Designing a nanobody against a bacterial 3-hydroxyacyl-[acyl-carrier-protein] dehydratase

The site on this dehydratase posed a problem of mixed chemistry. Across a few strands and their adjoining loops, aromatic side chains lay close to acidic and basic ones, so a binder had to cover the greasy surface without leaving buried charges unpaired. All structures and binding outcomes described here came from computation, and none from experiment.

The target sequence was: MTGPYPHPKTILPHAYPFLLIDRILDLDEGERIVCLKNVTINEEFFQGHFKDNPVMPGSLIIEAMAQTSGLMIMKEKSKIAYLGKIKDAKFRKMVVPGDQLIITSSLVDKFPPWYAFEVVASVANEIVSEAEITLSLSL

The starting design, a 117-residue nanobody, was: QVQLQESGGGLVEAGGSLRLSCLGSGLTVRDYIMGWFRQAPGKEREFVASILSDSDITNYADSVKGRFTISRDNAKNTVYLQMSSLKPEDTAVYYCAGKQYRKDDVWGQGTQVTVSS

Predicted structure:
């Protein structure tokens, strides 16, 4: 991993509390990006998901994957990327407080303003989730 | 053999309306991201409008928002572009295109739209 990257809040239109990506770890522009989501005990969704059994909702893992993919194709906050399709989502292991999600998104197809990604999320170098995601970039 | 065929282009006065049609053959337009693109003489092809596969979610270029509407009729295997409040700068060849995940794009041959001032 090389060099500092801009903070995701400077690229994505998302804001607290819906901005999920903490850091860009690596970027090969137009091909591949790696991002970090720290999963902490203080996340508000753990209050309801689930009482006495905190587990990160699969739907929020998908949202983190979409934000990671958006960071690859967006340059500035002036545009919005809409989630257009989720395909073949798999949730292989539970994600719990204390985990660090490492999310790798690869651009596999494009038809601007649509972009398709293969996305893998890992904890401690083990795959916990994967999906195919399509984003539509607003103009 | 997979084909898209545009129709409905022509000459129209500024402020007028046209409806373009895009008929799919050898493909099911419901399963594709469908879009309209245009290319004016001496310019690069630009995005106009799109509709996602199996969805009513649409996207428009800022230059046509509020004036153009994309729609899909799955029973007729046809995509439409309703153009209203036409301007001379809308003059272009309009192309219908479709995309399916990990497949080659499909493009029509184009239909000319000319808006006179």
């Amino acid at each position: 991993m090389t060099g500092p990257y801009p903070h995701p809040k400077t690229i994505l239109p998302h804001a607290y509390p819906f901005l999920l990506i903490d850091r860009i770890l690596d970027l090969d522009e137009g091909e591949r990006i790696v991002c970090l989501k720290n999963v902490t005990i203080n996340e508000e969704f753990f209050q309801g998901h689930f009482k006495d059994n905190p587990v990160m909702p699969g739907s929020l893992i998908i949202e983190a994957m979409a934000q990671t993919s958006g960071l690859m194709i967006m340059k500035e906050k002036s545009k919005i990327a809409y989630l257009g399709k989720i395909k073949d989502a798999k949730f292989r292991k539970m994600v719990v407080p204390g985990d660090q999600l490492i999310i790798t998104s690869s651009l596999v197809d494009k038809f601007p303003p649509w972009y398709a990604f293969e996305v893998v999320a890992s904890v401690a170098n083990e795959i916990v989730s994967e999906a195919e995601i399509t984003l539509s970039l607003s103009l | 053999q997979v084909q898209l065929q545009e129709s409905g282009g022509g000459l129209v006065e500024a402020g007028g309306s046209l409806r373009l049609s895009c008929l799919g053959s050898g493909l099911t337009v419901r399963d594709y991201i469908m879009g309209w693109f245009r290319q004016a003489p001496g310019k690069e092809r630009e995005f106009v409008a799109s509709i996602l596969s199996d969805s009513d979610i649409t996207n428009y270029a800022d230059s046509v928002k509020g004036r153009f509407t994309i729609s899909r009729d799955n029973a007729k295997n046809t995509v439409y572009l309703q153009m209203s409040s036409l301007k001379p700068e809308d003059t272009a060849v309009y192309y219908c295109a479709g995309k399916q995940y990990r497949k080659d794009d499909v493009w029509g041959q184009g239909t000319q739209v000319t808006v006179s001032s």

Residues are numbered sequentially along each chain, without an antibody numbering scheme.

In the starting model, binder residues Ile33, Phe37, Ala97, Lys99 and Asp105 surrounded the target's Phe111, while Ile33, Ser50 and Leu52 lay against its Trp114. The binder's CDR3 also formed salt bridges, from Lys99 to the target's Asp109 and from Arg102 to its Glu118. This design served as the first lead.

Mutant 1. With proline in place of Ile33 in CDR1, the predicted binding verdict was unfavorable. The isoleucine had rested on both Phe111 and Trp114 of the target, whereas the mutant could not be placed with confidence. Proline has less reach and constrains the backbone, so it probably could not span the two rings. The starting design remained the lead.

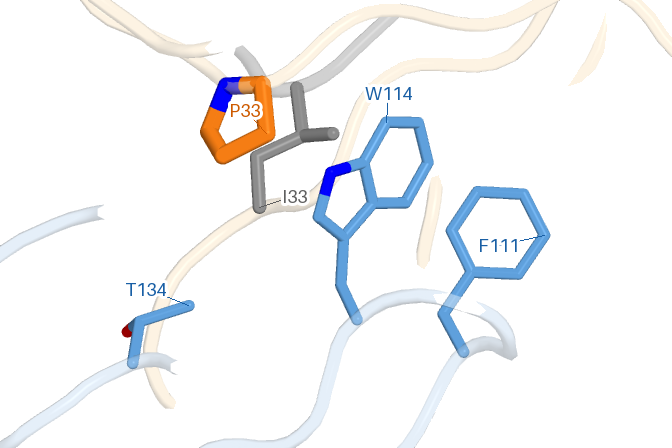
Proline in place of Ile33 near target Phe111, Trp114 and Thr134, with the old side chain gray, the new one orange and target residues blue. Each close-up shows one of several predicted models, with close polar atoms joined by dashes; the text follows the consensus of the predictions, so the two can differ.

Mutant 2. Tyrosine in place of Ile51 in CDR2 made predicted binding essentially no different. The isoleucine had only grazed the target's Trp114, and the tyrosine found no consistent partner. Elsewhere, binder Ile57 settled against Trp114, while binder Tyr101 lost its hydrogen bond to target Glu118. Position 51 seemed peripheral, and the mutation was not kept.

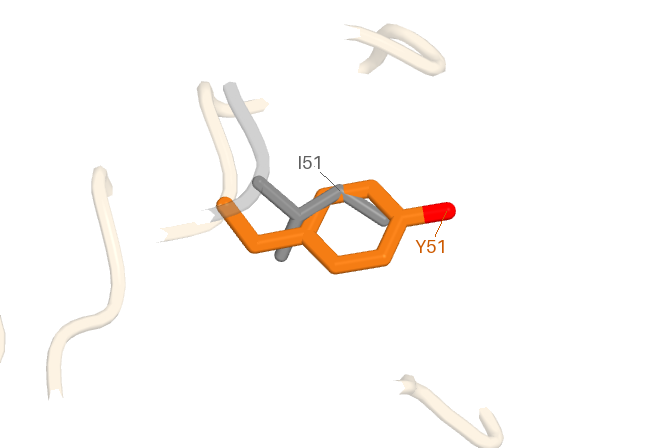
Tyrosine in place of Ile51, with no target residue near enough to be drawn.

Mutant 3. Next to the current lead, the mutant with arginine in place of Leu52 in CDR2 and isoleucine in place of Asp105 in CDR3 was predicted to bind about equally well. Arg52 kept the leucine's contact with target Trp114 but not with Gly84, and Ile105 lay against Phe111 as the aspartate had. Binder Arg102 gained packing on target Asp109, while binder Tyr101 lost its contacts with Val108, Glu118 and Glu132. The two mutations could have been individually neutral or have offset each other, and neither was retained.

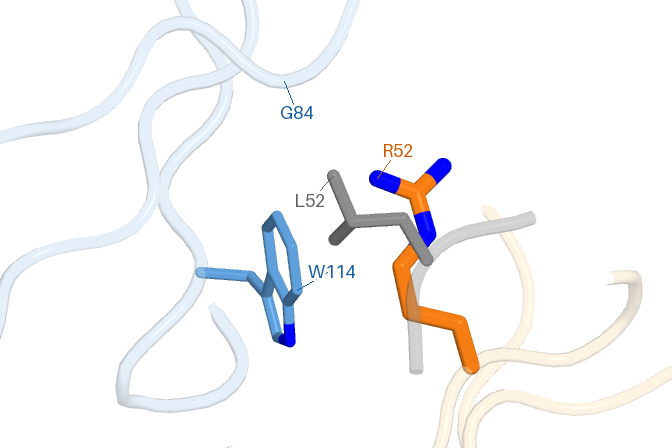
Arginine in place of Leu52, beside target Gly84 and Trp114.

Mutant 4. Asparagine in place of Gln100 in CDR3 gave a worse predicted binder. The glutamine had hardly reached the target's Asp109, yet shortening it by one methylene left no reliable model of the complex. The contacts did not explain this, although an effect on loop shape was possible. Gln100 stayed.

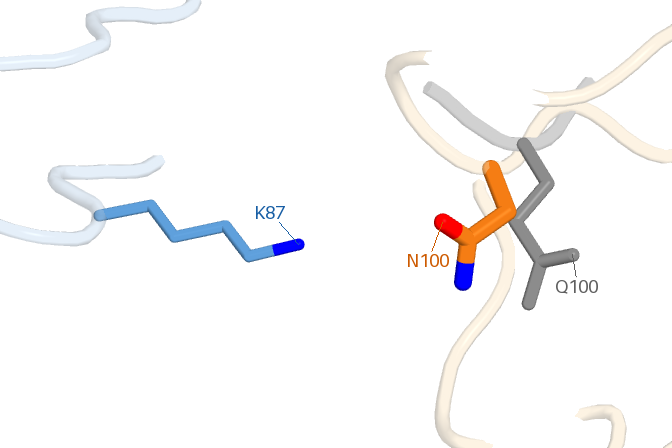
Asparagine in place of Gln100, near target Lys87.

Mutant 5. For glutamate in place of Leu52, the computed verdict was favorable. The leucine had packed against target Gly84 and Trp114, whereas the glutamate only brushed these and Ser136. Binder Lys99 gained contact with Trp114, and binder Asn59 lost its hydrogen bond to Ser136. An acid may have suited the neighborhood of the target's Lys85, but no salt bridge appeared, so the cause remained uncertain. This mutant became the current lead.

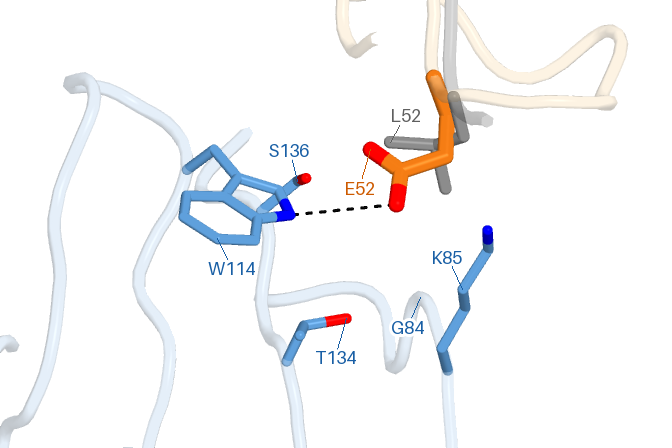
Glutamate in place of Leu52, among target Gly84, Lys85, Trp114, Thr134 and Ser136.

Mutant 6. Proline in place of Ser50 in CDR2, together with phenylalanine in place of Tyr101 in CDR3, made predicted binding weaker. In the current lead, Ser50 had just touched target Pro113, and Tyr101 had lain against Val108, Ala116 and Glu132. The mutant had no dependable placement on the target. Proline could have distorted the strand entering CDR2, or the ring at 101 could have needed a polar group, but the pairing left the blame unassigned. Both mutations were dropped.

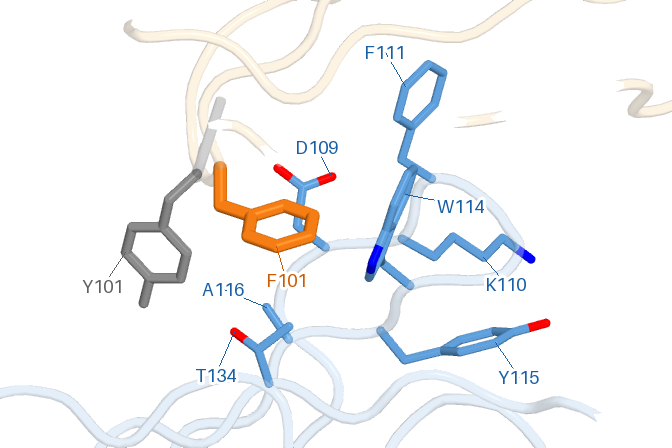
Phenylalanine in place of Tyr101, with target Asp109, Phe111, Trp114, Ala116 and Thr134 among the residues shown.

Mutant 7. Compared with the current lead, the mutant with glycine in place of Ser50 was predicted to bind better. A glancing contact with target Pro113 gave way to an equally light one with Trp114, and binder Lys99 lost its packing on Trp114. These changes did not account for the gain, though removing a side chain may have eased the fit around the target's Pro113 and Trp114. The new lead carried both Gly50 and Glu52.

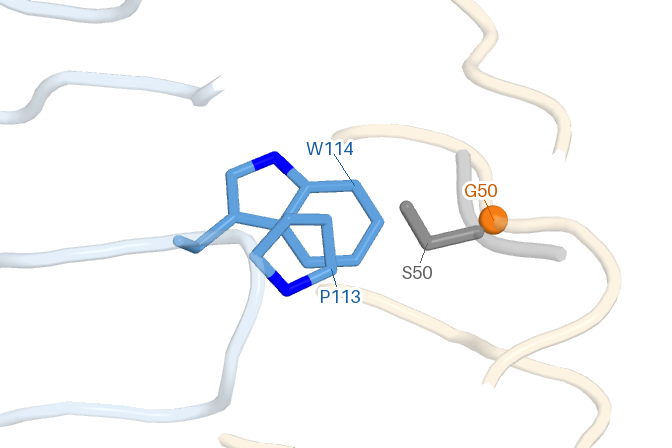
Glycine in place of Ser50, next to target Pro113 and Trp114.

Mutant 8. Aspartate in place of Ser53 in CDR2 brought no real change in predicted binding. The serine's hydrogen bond to target Lys85 became a salt bridge. An ion pair often gains little over a hydrogen bond, because both charges must give up some water, and that may have applied here. Ser53 was retained.

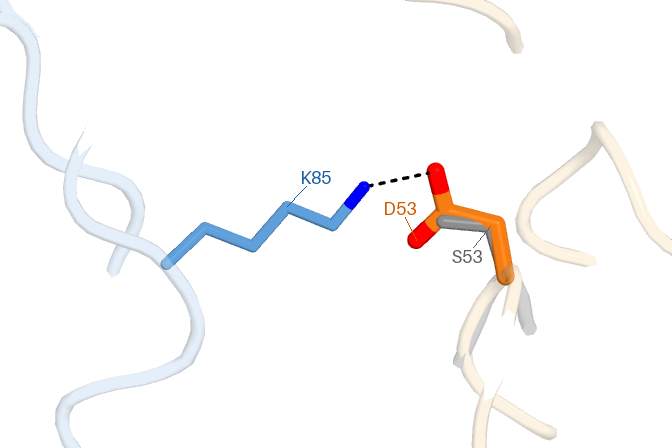
Aspartate in place of Ser53, beside target Lys85.

Mutant 9. With asparagine in place of Gly98 in CDR3, the predicted verdict was strongly unfavorable. The glycine had made only marginal contact with target Phe111, but the mutant yielded no trustworthy complex. Flanked by binder Ala97 and Lys99, which both touched that ring, position 98 probably lacked room for a side chain or needed glycine's backbone freedom. The lead was unchanged.

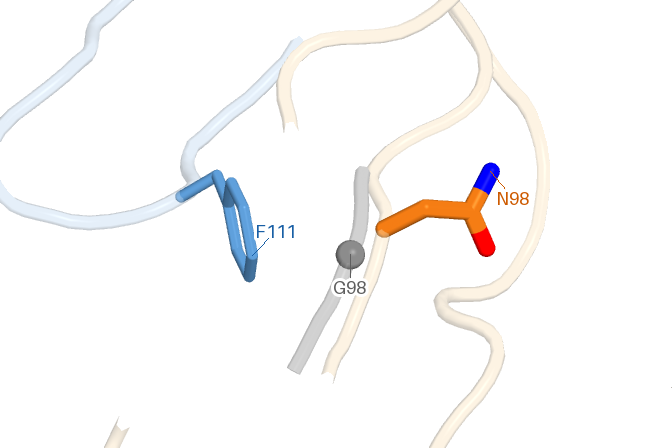
Asparagine in place of Gly98, near target Phe111.

Mutant 10. Leucine in place of Asp105 made computed binding weaker. Both side chains lay against target Phe111, and the only contact lost was a backbone hydrogen bond elsewhere, between binder Asp62 and target Leu139. The local contacts offered no clear reason. As with the isoleucine in mutant 3, a greasier residue here brought no evident benefit, and the aspartate stayed.

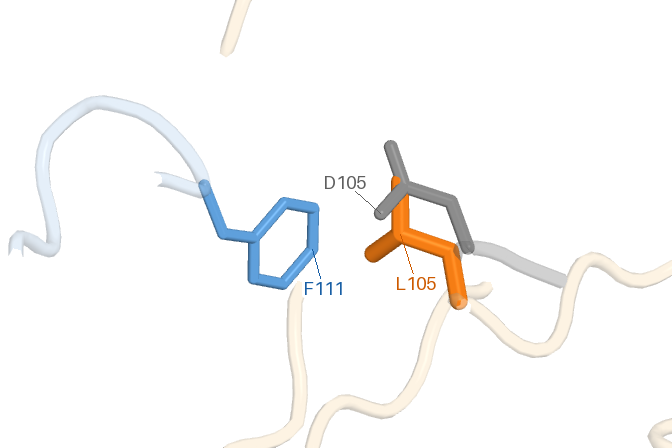
Leucine in place of Asp105, against target Phe111.

Mutant 11. Next to the current lead, the mutant with tyrosine in place of Lys99 in CDR3 was predicted to bind far worse. The tyrosine still touched target Phe111 and both packed against and hydrogen-bonded to Asp109, but the salt bridge was gone. So were the backbone hydrogen bonds from binder Arg102 to Asp109 and from binder Asp62 to Leu139. A neutral ring was apparently a poor substitute for a flexible cation, and Lys99 was kept.

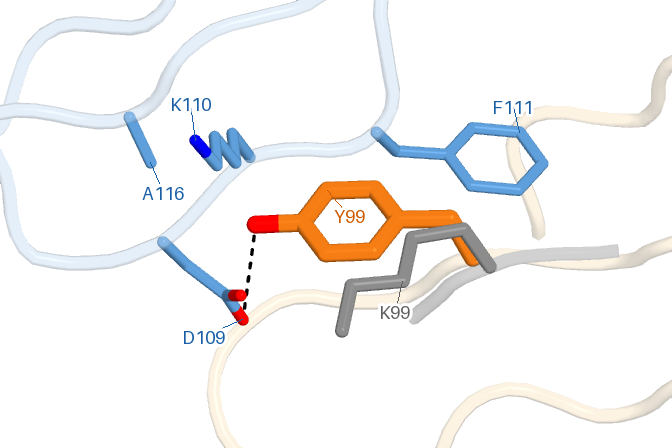
Tyrosine in place of Lys99, with target Asp109, Lys110, Phe111 and Ala116.

Mutant 12. Tyrosine in place of Ala97 at the base of CDR3 produced a much worse predicted binder. The alanine's methyl group had sat directly against target Phe111, and with tyrosine no convincing binding arrangement emerged. The larger side chain most likely filled the space that the target's ring needed. The mutation was discarded.

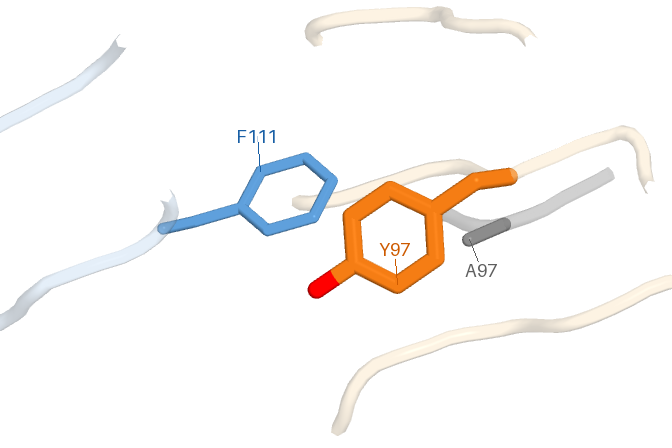
Tyrosine in place of Ala97, beside target Phe111.

Mutant 13. For threonine in place of Lys99, the computed verdict was heavily unfavorable. The lysine had paired with target Asp109 while lying along Phe111, and the threonine mutant could not be positioned reliably. Together with the tyrosine result, this suggested that the position needed a positive charge on a long aliphatic arm. The current lead stood.

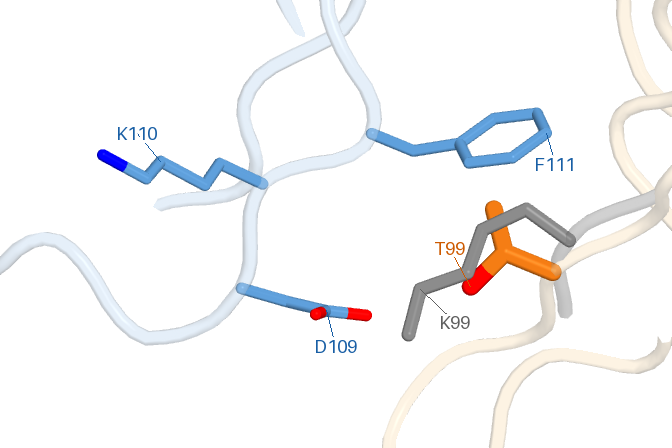
Threonine in place of Lys99, near target Asp109, Lys110 and Phe111.

Mutant 14. Tryptophan in place of Ser53 made predicted binding weaker. The indole packed against target Lys85 and Trp114 but gave up the hydrogen bond to Lys85. Binder Asn59 and Asp62 also lost their hydrogen bonds to the backbone of target Leu137 and Leu139, respectively. Since aspartate had been tolerated, the position seemed to prefer a small polar partner for the lysine, and bulk may have displaced the neighboring contacts. The serine remained.

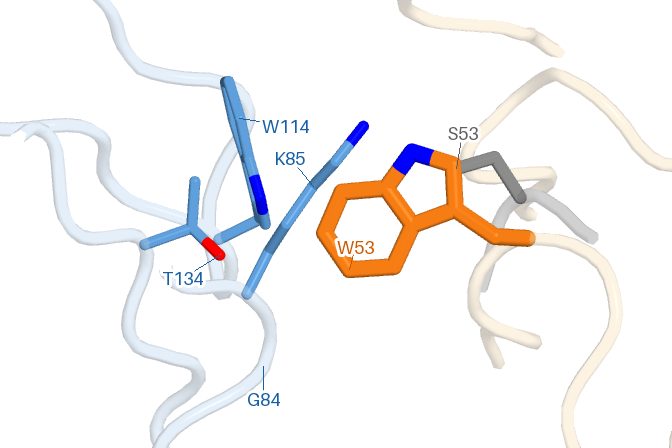
Tryptophan in place of Ser53, with target Gly84, Lys85, Trp114 and Thr134.

Mutant 15. Against the current lead, the mutant with leucine in place of Asn59 in CDR2 and tryptophan in place of Tyr101 was predicted to bind far better. In that lead, Asn59 had hydrogen-bonded to target Ser136 and the Leu137 backbone, whereas Leu59 packed on Pro113 and Trp114. Tyr101 had touched target Val108 and Ala116 and hydrogen-bonded to Glu132. Trp101 instead lay against Asp109, Lys110, Phe111, Trp114, Tyr115, Ala116 and Thr134, with a hydrogen bond to Thr134. Binder Arg102 gained a salt bridge to Glu132, while the bond between binder Asp62 and target Leu139 was lost. Fuller burial of the target's aromatic patch was the likely cause, although the credit could not be divided between the two mutations. Both were carried forward.

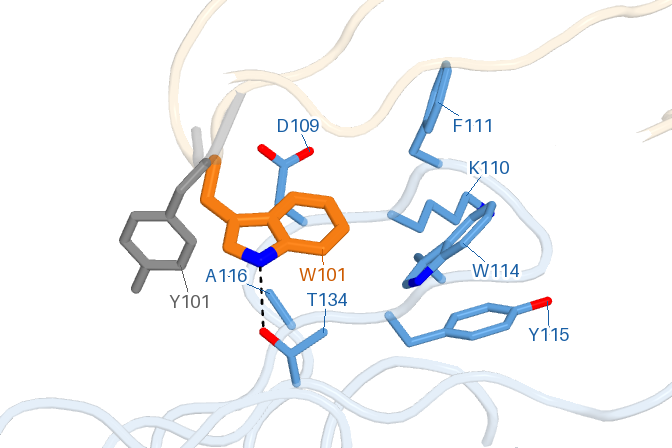
Tryptophan in place of Tyr101, among target Asp109, Lys110, Phe111, Trp114, Tyr115, Ala116 and Thr134.

Mutant 15 was the best design overall, differing from the start by Gly50, Glu52, Leu59 and Trp101. Its interface was modelled with confidence, and it was predicted to bind far better than the starting nanobody.

Its sequence was: QVQLQESGGGLVEAGGSLRLSCLGSGLTVRDYIMGWFRQAPGKEREFVAGIESDSDITLYADSVKGRFTISRDNAKNTVYLQMSSLKPEDTAVYYCAGKQWRKDDVWGQGTQVTVSS

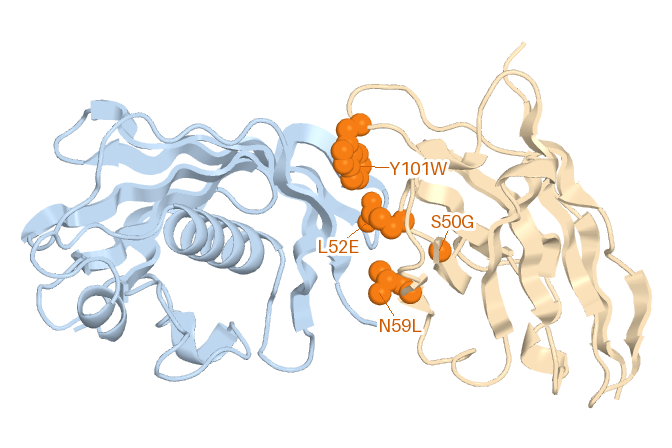
The whole final complex, with the target pale blue, the binder pale orange and the side chains that differ from the start as orange spheres.

The predictions favored a binder that enclosed the target's Phe111 and Trp114 and paired with the acids beside them. Around Phe111, that meant hydrophobic Ile33 and Phe37, small Ala97 and Gly98, and the long cation of Lys99 reaching Asp109. Arg102 supplied the charge for the target's Glu118 and Glu132. Around Pro113 and Trp114, the models preferred Phe47, glycine at 50, and glutamate at 52, which hydrogen-bonded to Trp114 in the final complex. They also favored leucine at 59 and tryptophan at 101, tested only as a pair. A small polar residue at 53 sufficed for the target's Lys85. The predictions argued against proline at 33, larger residues at 53, 97 or 98, an uncharged residue at 99, asparagine at 100 and leucine at 105.